The target is a DUF721 domain-containing protein from Candidatus Kuenenbacteria.

Target sequence: MFFTPINSILNKKFRDSPLAERITASLVCEEFDKIMFAVFGEKIVHKAQAMYLNNSVLTIASLSPIISQEIKLHELELIDKVNRKFQGEIVKRLRLLI

Starting antibody Fv, with heavy and light chains each numbered sequentially: VH: QVQLQESGPGLVAPSQSLSITCTVSGFSLRTSIINWVRQPPGKGLEWLGMIQSGGKTTYNSALKSRLSISKDNSKSQVFLKMNSLHTDDTARYYCARYNPLGLGYWGQGTTVTVSS VL: DIVLTQSPASLSASVGETVTITCRASGNIYDTLAWYQQKQGKSPQLLVYYADSLLDGVPSRFSGSGSGTQYSLKINSLQPDDFGSYYCQHHGSKWTFGGGTKLEIK

This is the structural model for those sequences.
């Protein structure tokens, strides 16, 4: 079953709880990793992983400065794609950890 | 379908400026990375520079003082300007889209001849 | 800035032969290397990205390999359509092309 627009479900059931924030952040990280696979392919995606979302900043762990640079180069495309899935500006920027 | 098309002046005199327009279609320029590459007759490819999705530009160090890249997302156009032309700037000029991890889509190029 | 040294500059080969083109980087580029084919009068076409990943539609007789500072493109069983020029390219903070290899029919 494909996901429908998530914001209507999350806003209705969980919008004011700390649990809702953790579930939303986990879903964003999962979707971002799928988006990285679609944009970069298998070899790059296994060298980076979305870790957590805090204050609209998505933190990504990366195995090298070159992989981090590649992700940063595509930052707007990646943010645009993930925000479309969540119907809003849920991610405003990326932060890369090495 | 993804397309890029270069339009330039053809013939330009030395010491003048070159302006080339790359018109794109089939994708969002706003979120894309566009590169400029040139090729002198009978010679290899030379990277000139790029413009990132947010508008940040990076240039070939040897040419940086003479190059300017800009874009207009609403017109789906990317612009290359090169000042102080020499006859050695005679080349075919390409624009290309970066994605996937390489320059996967190229325009057909436009030839610019710098001659008196 | 990374400098790519591509060799040989030119190469003559017959249909059916196997050829190897090399690209040496001035420092470790962590597999951020692509290979392009350019036929005379045409735009370059991407063949290989990330050192050894073939673009969809590229024949399996092409293969990329290497790591660190040493990279290669191998073409098995050359076909008439494979003759032309080949370029390696690194994409990091700044981008650079190798000098090219002209592959001619013997």
């Amino acid at each position: 079953m494909f996901f429908t627009p998530i914001n209507s479900i999350l806003n209705k059931k969980f919008r004011d709880s700390p649990l809702a924030e953790r579930i939303t952040a986990s879903l964003v990280c999962e979707e971002f990793d799928k988006i990285m696979f679609a944009v970069f392919g298998e070899k790059i995606v296994h060298k980076a992983q979305a870790m957590y979302l805090n204050n609209s900043v998505l933190t990504i762990a990366s195995l090298s400065p070159i992989i981090s640079q590649e992700i940063k180069l595509h930052e707007l495309e990646l943010i645009d794609k993930v925000n479309r899935k969540f119907q809003g500006e849920i991610v405003k920027r990326l932060r890369l950890l090495i | 379908q993804v397309q890029l098309q270069e339009s330039g002046p053809g013939l330009v005199a030395p010491s003048q400026s070159l302006s080339i327009t790359c018109t794109v279609s089939g994708f969002s320029l706003r979120t894309s990375i566009i590169n400029w590459v040139r090729q002198p007759p009978g010679k290899g490819l030379e990277w000139l520079g790029m413009i990132q999705s947010g508008g940040k530009t990076t240039y070939n160090s040897a040419l940086k003082s003479r190059l300017s890249i800009s874009k207009d997302n609403s017109k789906s156009q990317v612009f290359l300007k090169m000042n102080s032309l020499h006859t050695d700037d005679t080349a075919r000029y390409y624009c290309a889209r970066y994605n996937p991890l390489g320059l996967g889509y190229w325009g057909q190029g436009t030839t610019v001849t710098v001659s008196s | 800035d990374i400098v790519l040294t591509q060799s040989p500059a030119s190469l003559s080969a017959s249909v059916g032969e196997t050829v190897t083109i090399t690209c040496r980087a001035s420092g470790n580029i962590y597999d951020t290397l692509a290979w392009y084919q350019q036929k005379q009068g045409k735009s370059p076409q991407l063949l290989v990205y990330y050192a050894d990943s073939l673009l969809d539609g590229v024949p399996s007789r092409f293969s990329g390999s290497g790591s660190g500072t040493q990279y290669s493109l191998k073409i098995n069983s050359l076909q008439p359509d494979d003759f032309g020029s080949y370029y390696c390219q690194h994409h990091g903070s700044k981008w650079t092309f190798g000098g090219g290899t002209k592959l001619e029919i013997k």

All structures and binding effects here come from calculation rather than measurement.

What follows from swapping heavy tyrosine 98 to phenylalanine and light serine 53 to asparagine? The predicted effect is negative. Heavy Tyr98, in CDR-H3, hydrogen-bonds to the target's Glu70 and rests against Leu73 and His74. Phenylalanine lacks the hydroxyl, a plausible cost, but the variant cannot be placed reliably and neither swap is isolated.

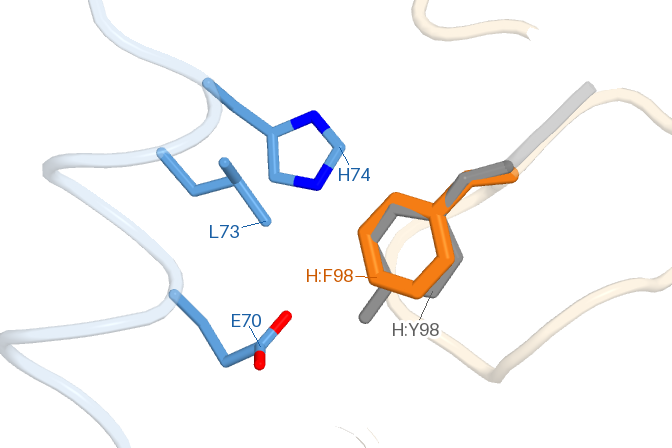
Heavy tyrosine 98 to phenylalanine beside target Glu70, Leu73 and His74, with the old side chain gray, the new orange and the target blue. Dashes in these pictures mark polar contacts in a single prediction; a bond that most other predictions lack is treated as absent in the text.

How does CDR-L1 take light isoleucine 29 to phenylalanine and tyrosine 30 to tryptophan? The variant scores below the running best. Light Tyr30 lay against the target's Ile66, which light Ile29 only grazed. Larger rings may crowd this spot, though the new pose is uncertain.

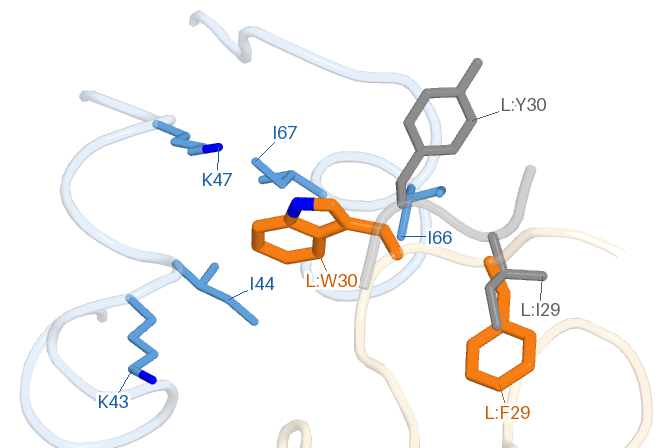
Light isoleucine 29 to phenylalanine and tyrosine 30 to tryptophan, near target Ile66 and Ile67.

What about heavy glycine 54 to asparagine, with light histidine 91 to threonine, serine 93 to threonine and tryptophan 95 to tyrosine? The calculation disfavors them. Heavy Gly54 skimmed the target's Leu76, light His91 skimmed its Glu70, and the others made no lasting contact. Without a dependable pose, the cause stays open.

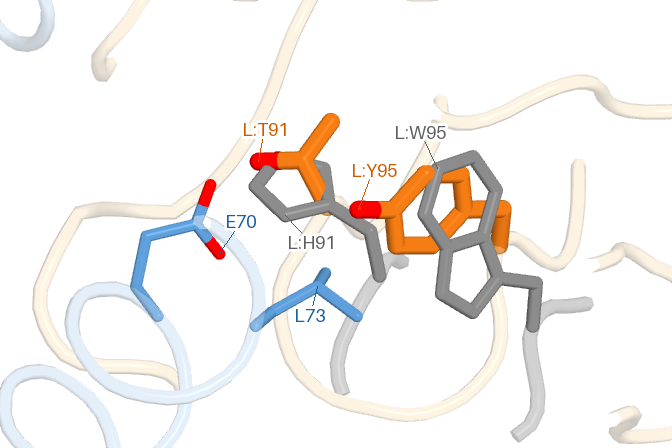
Light histidine 91 to threonine and tryptophan 95 to tyrosine, near target Glu70 and Leu73.

Suppose heavy arginine 30 goes to asparagine, threonine 31 to serine and leucine 101 to proline? A weaker binder is expected. The new pose is unclear, but asparagine cannot keep heavy Arg30's salt bridge to the target's Asp80. The other swaps trim side chains that met target Glu77 and Asp80, and Ile44 and Glu70, respectively.

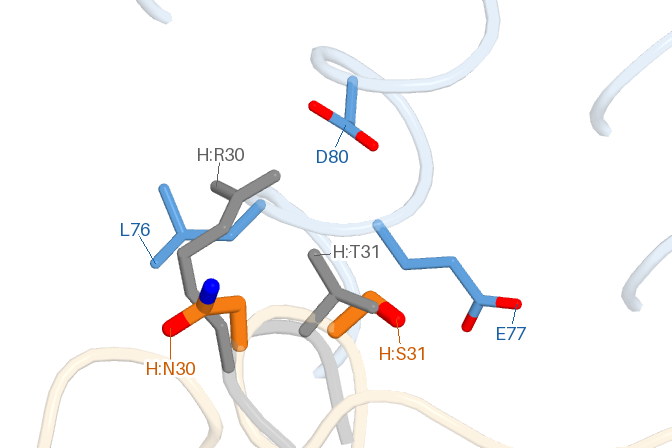
Heavy arginine 30 to asparagine and threonine 31 to serine, overlaid on the earlier pose near target Glu77 and Asp80.

Where do heavy asparagine 99 to threonine, heavy leucine 101 to glutamate and light serine 93 to glycine lead? They score below the running best, with no trustworthy pose. Only heavy Leu101 had steady contacts, and an acid there might be repelled by the target's Glu70.

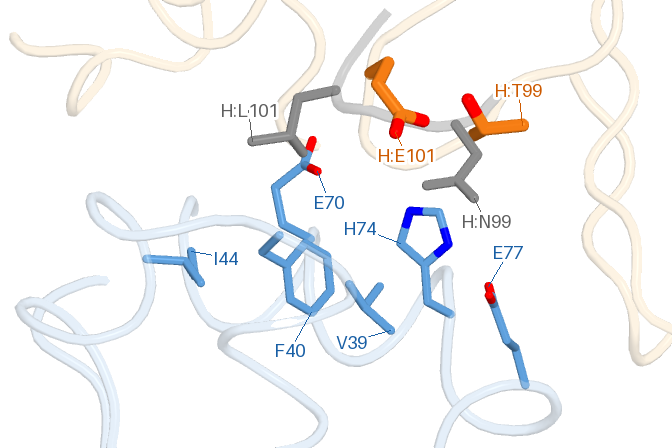
Heavy leucine 101 to glutamate and asparagine 99 to threonine, near target Ile44 and Glu70.

And light tyrosine 30 to glutamine alone? The modelled interface improves, giving a new running best. Glutamine touches the target's Ile66 as tyrosine did, so the contact needs no ring, although this does not explain the gain.

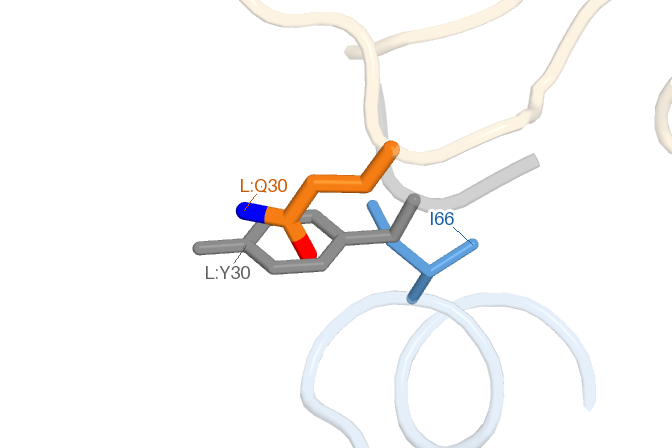
Light tyrosine 30 to glutamine, beside target Ile66.

What if CDR-H3 takes heavy asparagine 99 to isoleucine, proline 100 to lysine and leucine 101 to methionine? The calculation favors the set, which is kept. Heavy Met101 reaches the target's Ile44 and Glu70, where leucine in the running best met only Glu70, perhaps because methionine is more flexible. Heavy Lys100 retains target Val39 and Phe40 but leaves His74, while heavy Ile99 makes no steady contact. No swap can be credited alone.

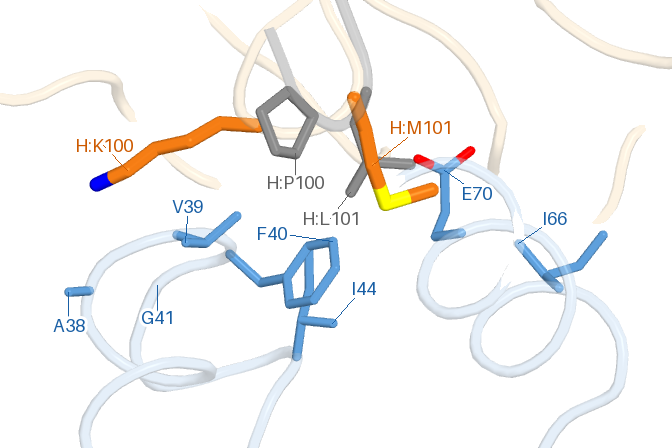
Heavy proline 100 to lysine and leucine 101 to methionine, near target Val39, Phe40, Ile44 and Glu70.

How does heavy tyrosine 98 to aspartate fare? It scores far below the running best. Aspartate hydrogen-bonds to the target's His74, but gives up Leu73 and replaces the bond to Glu70 with a nearby like charge. Repulsion and the missing ring probably outweigh contacts gained elsewhere.

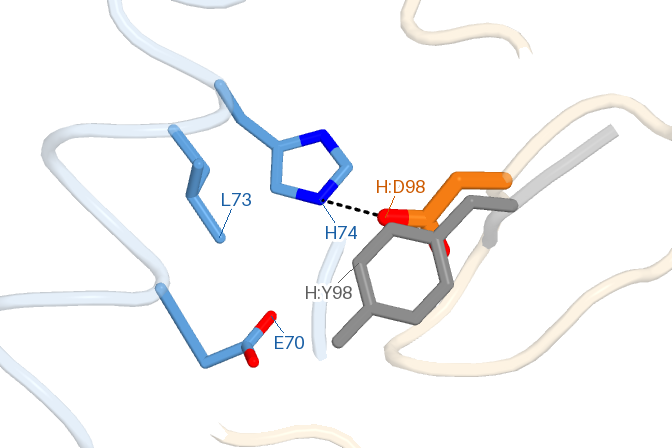
Heavy tyrosine 98 to aspartate, beside target Glu70, Leu73 and His74.

What comes of heavy arginine 30 to glycine and arginine 97 to serine? The modelled interface deteriorates. Heavy Arg30 formed a salt bridge with the target's Asp80, and heavy Arg97 with Glu77. Both vanish, suggesting that this acidic stretch of helix prefers positive partners.

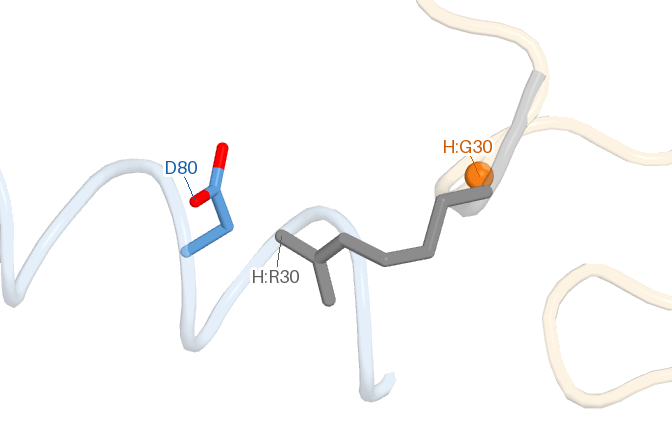
Heavy arginine 30 to glycine, beside target Asp80.

What do heavy threonine 31 to isoleucine and serine 32 to alanine do in CDR-H1? The prediction is essentially unchanged, and the running best stays. Isoleucine meets the target's Leu76, Glu77 and Asp80 just as threonine did, so the hydroxyl seems dispensable. Heavy position 32 remains out of steady contact.

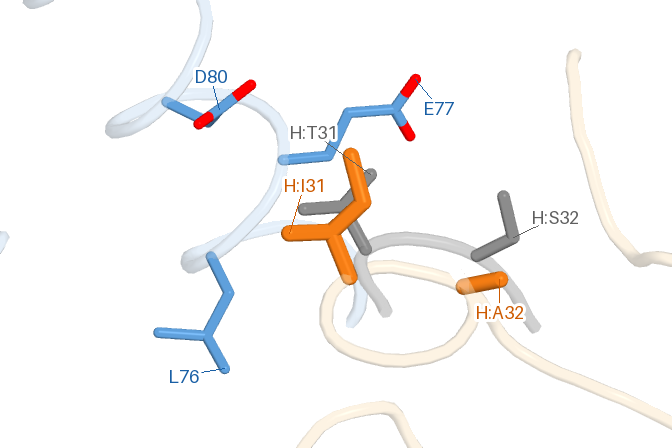
Heavy threonine 31 to isoleucine and serine 32 to alanine, near target Leu76, Glu77 and Asp80.

What happens with heavy isoleucine 33 to methionine, arginine 97 to lysine and tyrosine 98 to histidine, plus light serine 53 to tyrosine? A much weaker binder is expected. Heavy His98 still bonds to the target's Glu70 but loses Leu73, heavy Met33 loses His74, and heavy Lys97 misses Glu77. Light Tyr53 gains contact with target Gly41, Glu42 and Lys43, apparently too little to compensate.

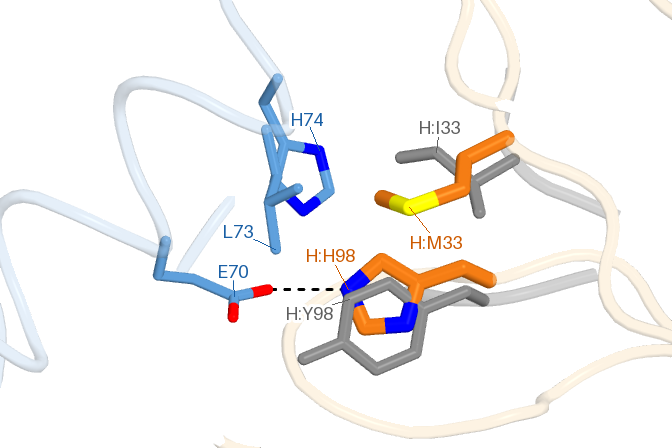
Heavy tyrosine 98 to histidine and isoleucine 33 to methionine, near target Glu70, Leu73 and His74.

How about heavy arginine 97 to lysine with light threonine 32 to isoleucine and tyrosine 49 to tryptophan? The predicted effect is negative. Light Trp49, in the framework, settles against the target's Phe40, and light Ile32 keeps Ile66. However, heavy Ile33 and Tyr98 lose some packing, and lysine again misses target Glu77, hinting that arginine's reach matters.

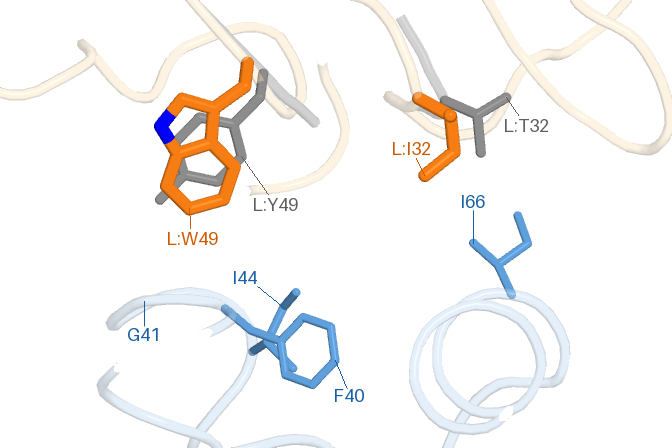
Light tyrosine 49 to tryptophan and threonine 32 to isoleucine, near target Phe40 and Ile66.

What if light tyrosine 49 to tryptophan instead accompanies light threonine 32 to serine and heavy tyrosine 98 to leucine? This combination is disfavored by the calculation. The light residues touch the target's Phe40 and Ile66, but heavy Leu98 holds only His74. Losing target Glu70 and Leu73 is the likeliest cost.

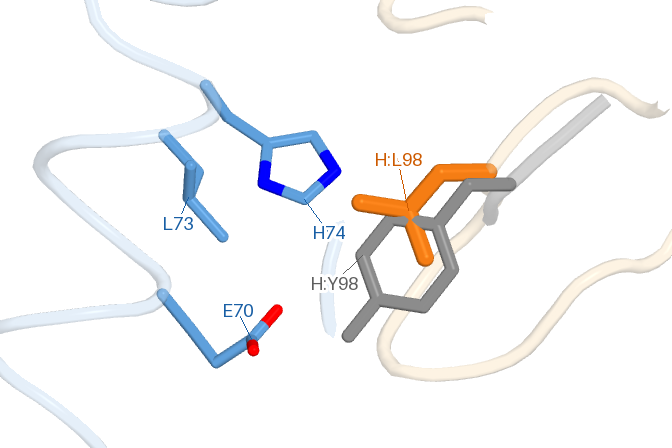
Heavy tyrosine 98 to leucine, beside target Glu70, Leu73 and His74.

What does heavy glutamine 52 to isoleucine do in CDR-H2? It scores below the running best. Glutamine lay against the target's Leu73, which isoleucine hardly reaches. Length may matter more here than hydrophobicity.

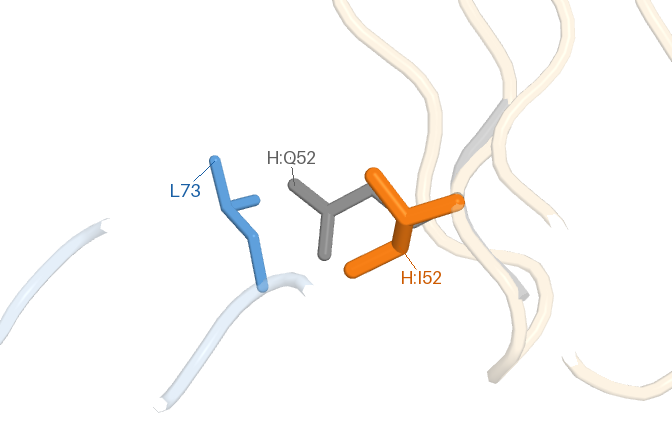
Heavy glutamine 52 to isoleucine, beside target Leu73.

And heavy serine 53 to alanine with light histidine 91 to threonine? The predicted effect is positive, and both carry forward. Alanine keeps serine's contact with the target's Leu76 and may suit that nonpolar neighbor better. Light Thr91 drops a hydrogen bond that histidine was making to target Glu70, so the contacts only partly explain the result.

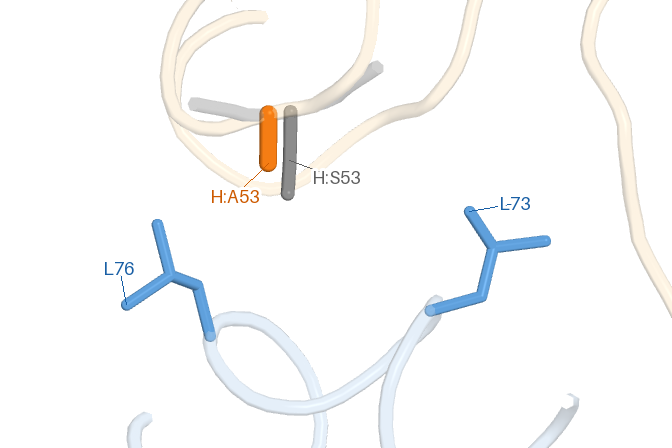
Heavy serine 53 to alanine, near target Leu73 and Leu76.

Where do heavy alanine 53 to serine, lysine 100 to glutamate and methionine 101 to phenylalanine take the design? The modelled interface deteriorates. Heavy Ser53 keeps the target's Leu76, heavy Glu100 shifts from Val39 to Phe40, and heavy Phe101 adds Ile44 and a backbone hydrogen bond to Glu70. Yet heavy Arg97's salt bridge to target Glu77 disappears, possibly the greater cost.

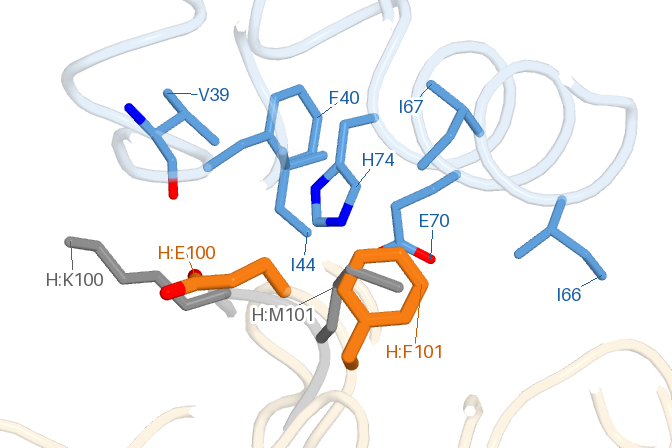
Heavy methionine 101 to phenylalanine and lysine 100 to glutamate, near target Val39, Phe40, Ile44 and Glu70.

What of heavy serine 28 to proline and glutamine 52 to lysine, with light glycine 92 to leucine and tryptophan 95 to tyrosine? A stronger binder is expected, and it becomes the running best. Heavy Lys52, long and unbranched like glutamine, keeps the target's Leu73, and light Leu92's backbone hydrogen-bonds to Gln69. The other swaps leave their contacts unchanged, and light Tyr50 loses its bond to target Lys47. The credit cannot be divided.

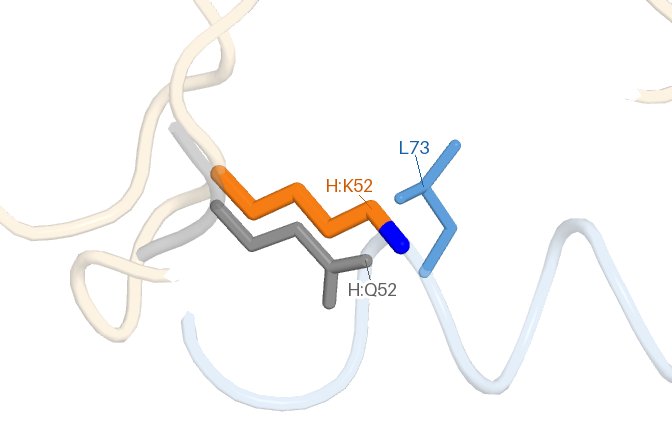
Heavy glutamine 52 to lysine, beside target Leu73.

How do heavy glycine 102 to alanine, heavy glycine 104 to alanine and light leucine 92 to isoleucine turn out? They score above the running best and are kept. Light Ile92 trades the bond to the target's Gln69 for nonpolar contact with Ile66. Neither alanine steadily touches the target, but they may stiffen CDR-H3, where heavy Ile99 takes over packing against target Val39 from heavy Lys100.

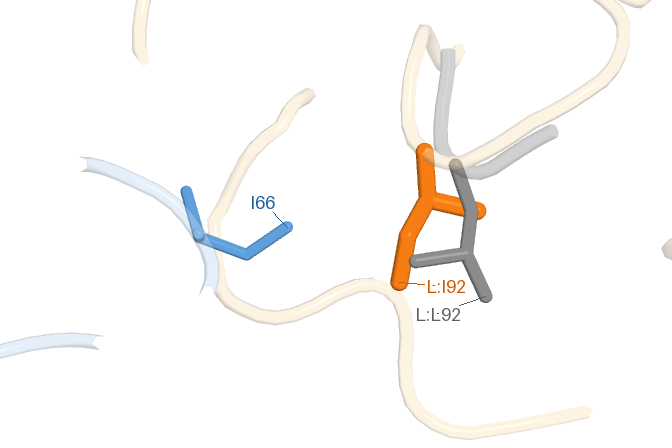
Light leucine 92 to isoleucine, beside target Ile66.

This design is the overall best, predicted to bind far better than the start, with a confidently modelled interface.

Final sequence: VH: QVQLQESGPGLVAPSQSLSITCTVSGFPLRTSIINWVRQPPGKGLEWLGMIKAGGKTTYNSALKSRLSISKDNSKSQVFLKMNSLHTDDTARYYCARYIKMALAYWGQGTTVTVSS VL: DIVLTQSPASLSASVGETVTITCRASGNIQDTLAWYQQKQGKSPQLLVYYADSLLDGVPSRFSGSGSGTQYSLKINSLQPDDFGSYYCQHTISKYTFGGGTKLEIK

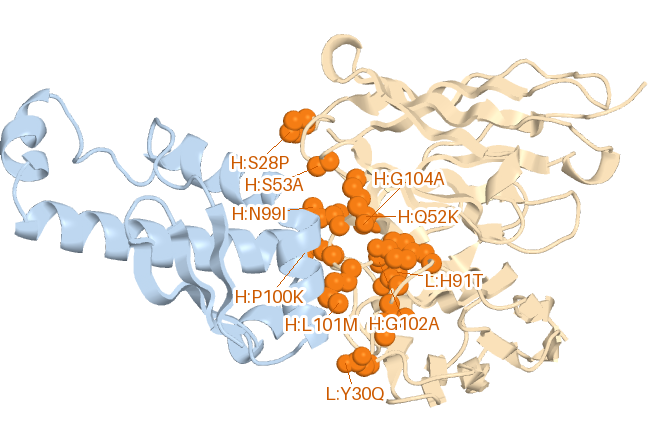
The final complex, with the target pale blue, the binder pale orange and side chains that differ from the start as orange spheres.

The predictions favor a binder anchored along the target's helix from Ile66 to Asp80. Heavy Tyr98 is central, pairing a hydroxyl for target Glu70 with a ring for Leu73 and His74, beside heavy Ile33. Arginines at heavy 30 and 97 answer target Asp80 and Glu77, despite nearby Arg84 and Lys81. Heavy 52 suits a long, unbranched side chain against target Leu73, heavy 53 a small one against Leu76, and heavy 101 accommodates methionine by Glu70.

On the light chain, Gln30, Thr32 and Ile92 surround the target's Ile66, while Tyr50 and Asp52 engage its Lys43 through packing and a salt bridge. The calculations discourage acids near target Glu70, replacing heavy Tyr98, losing the arginine salt bridges and enlarging light 29 and 30 together. Most of these preferences are inferred from combined swaps, and extra contacts alone do not ensure a better prediction.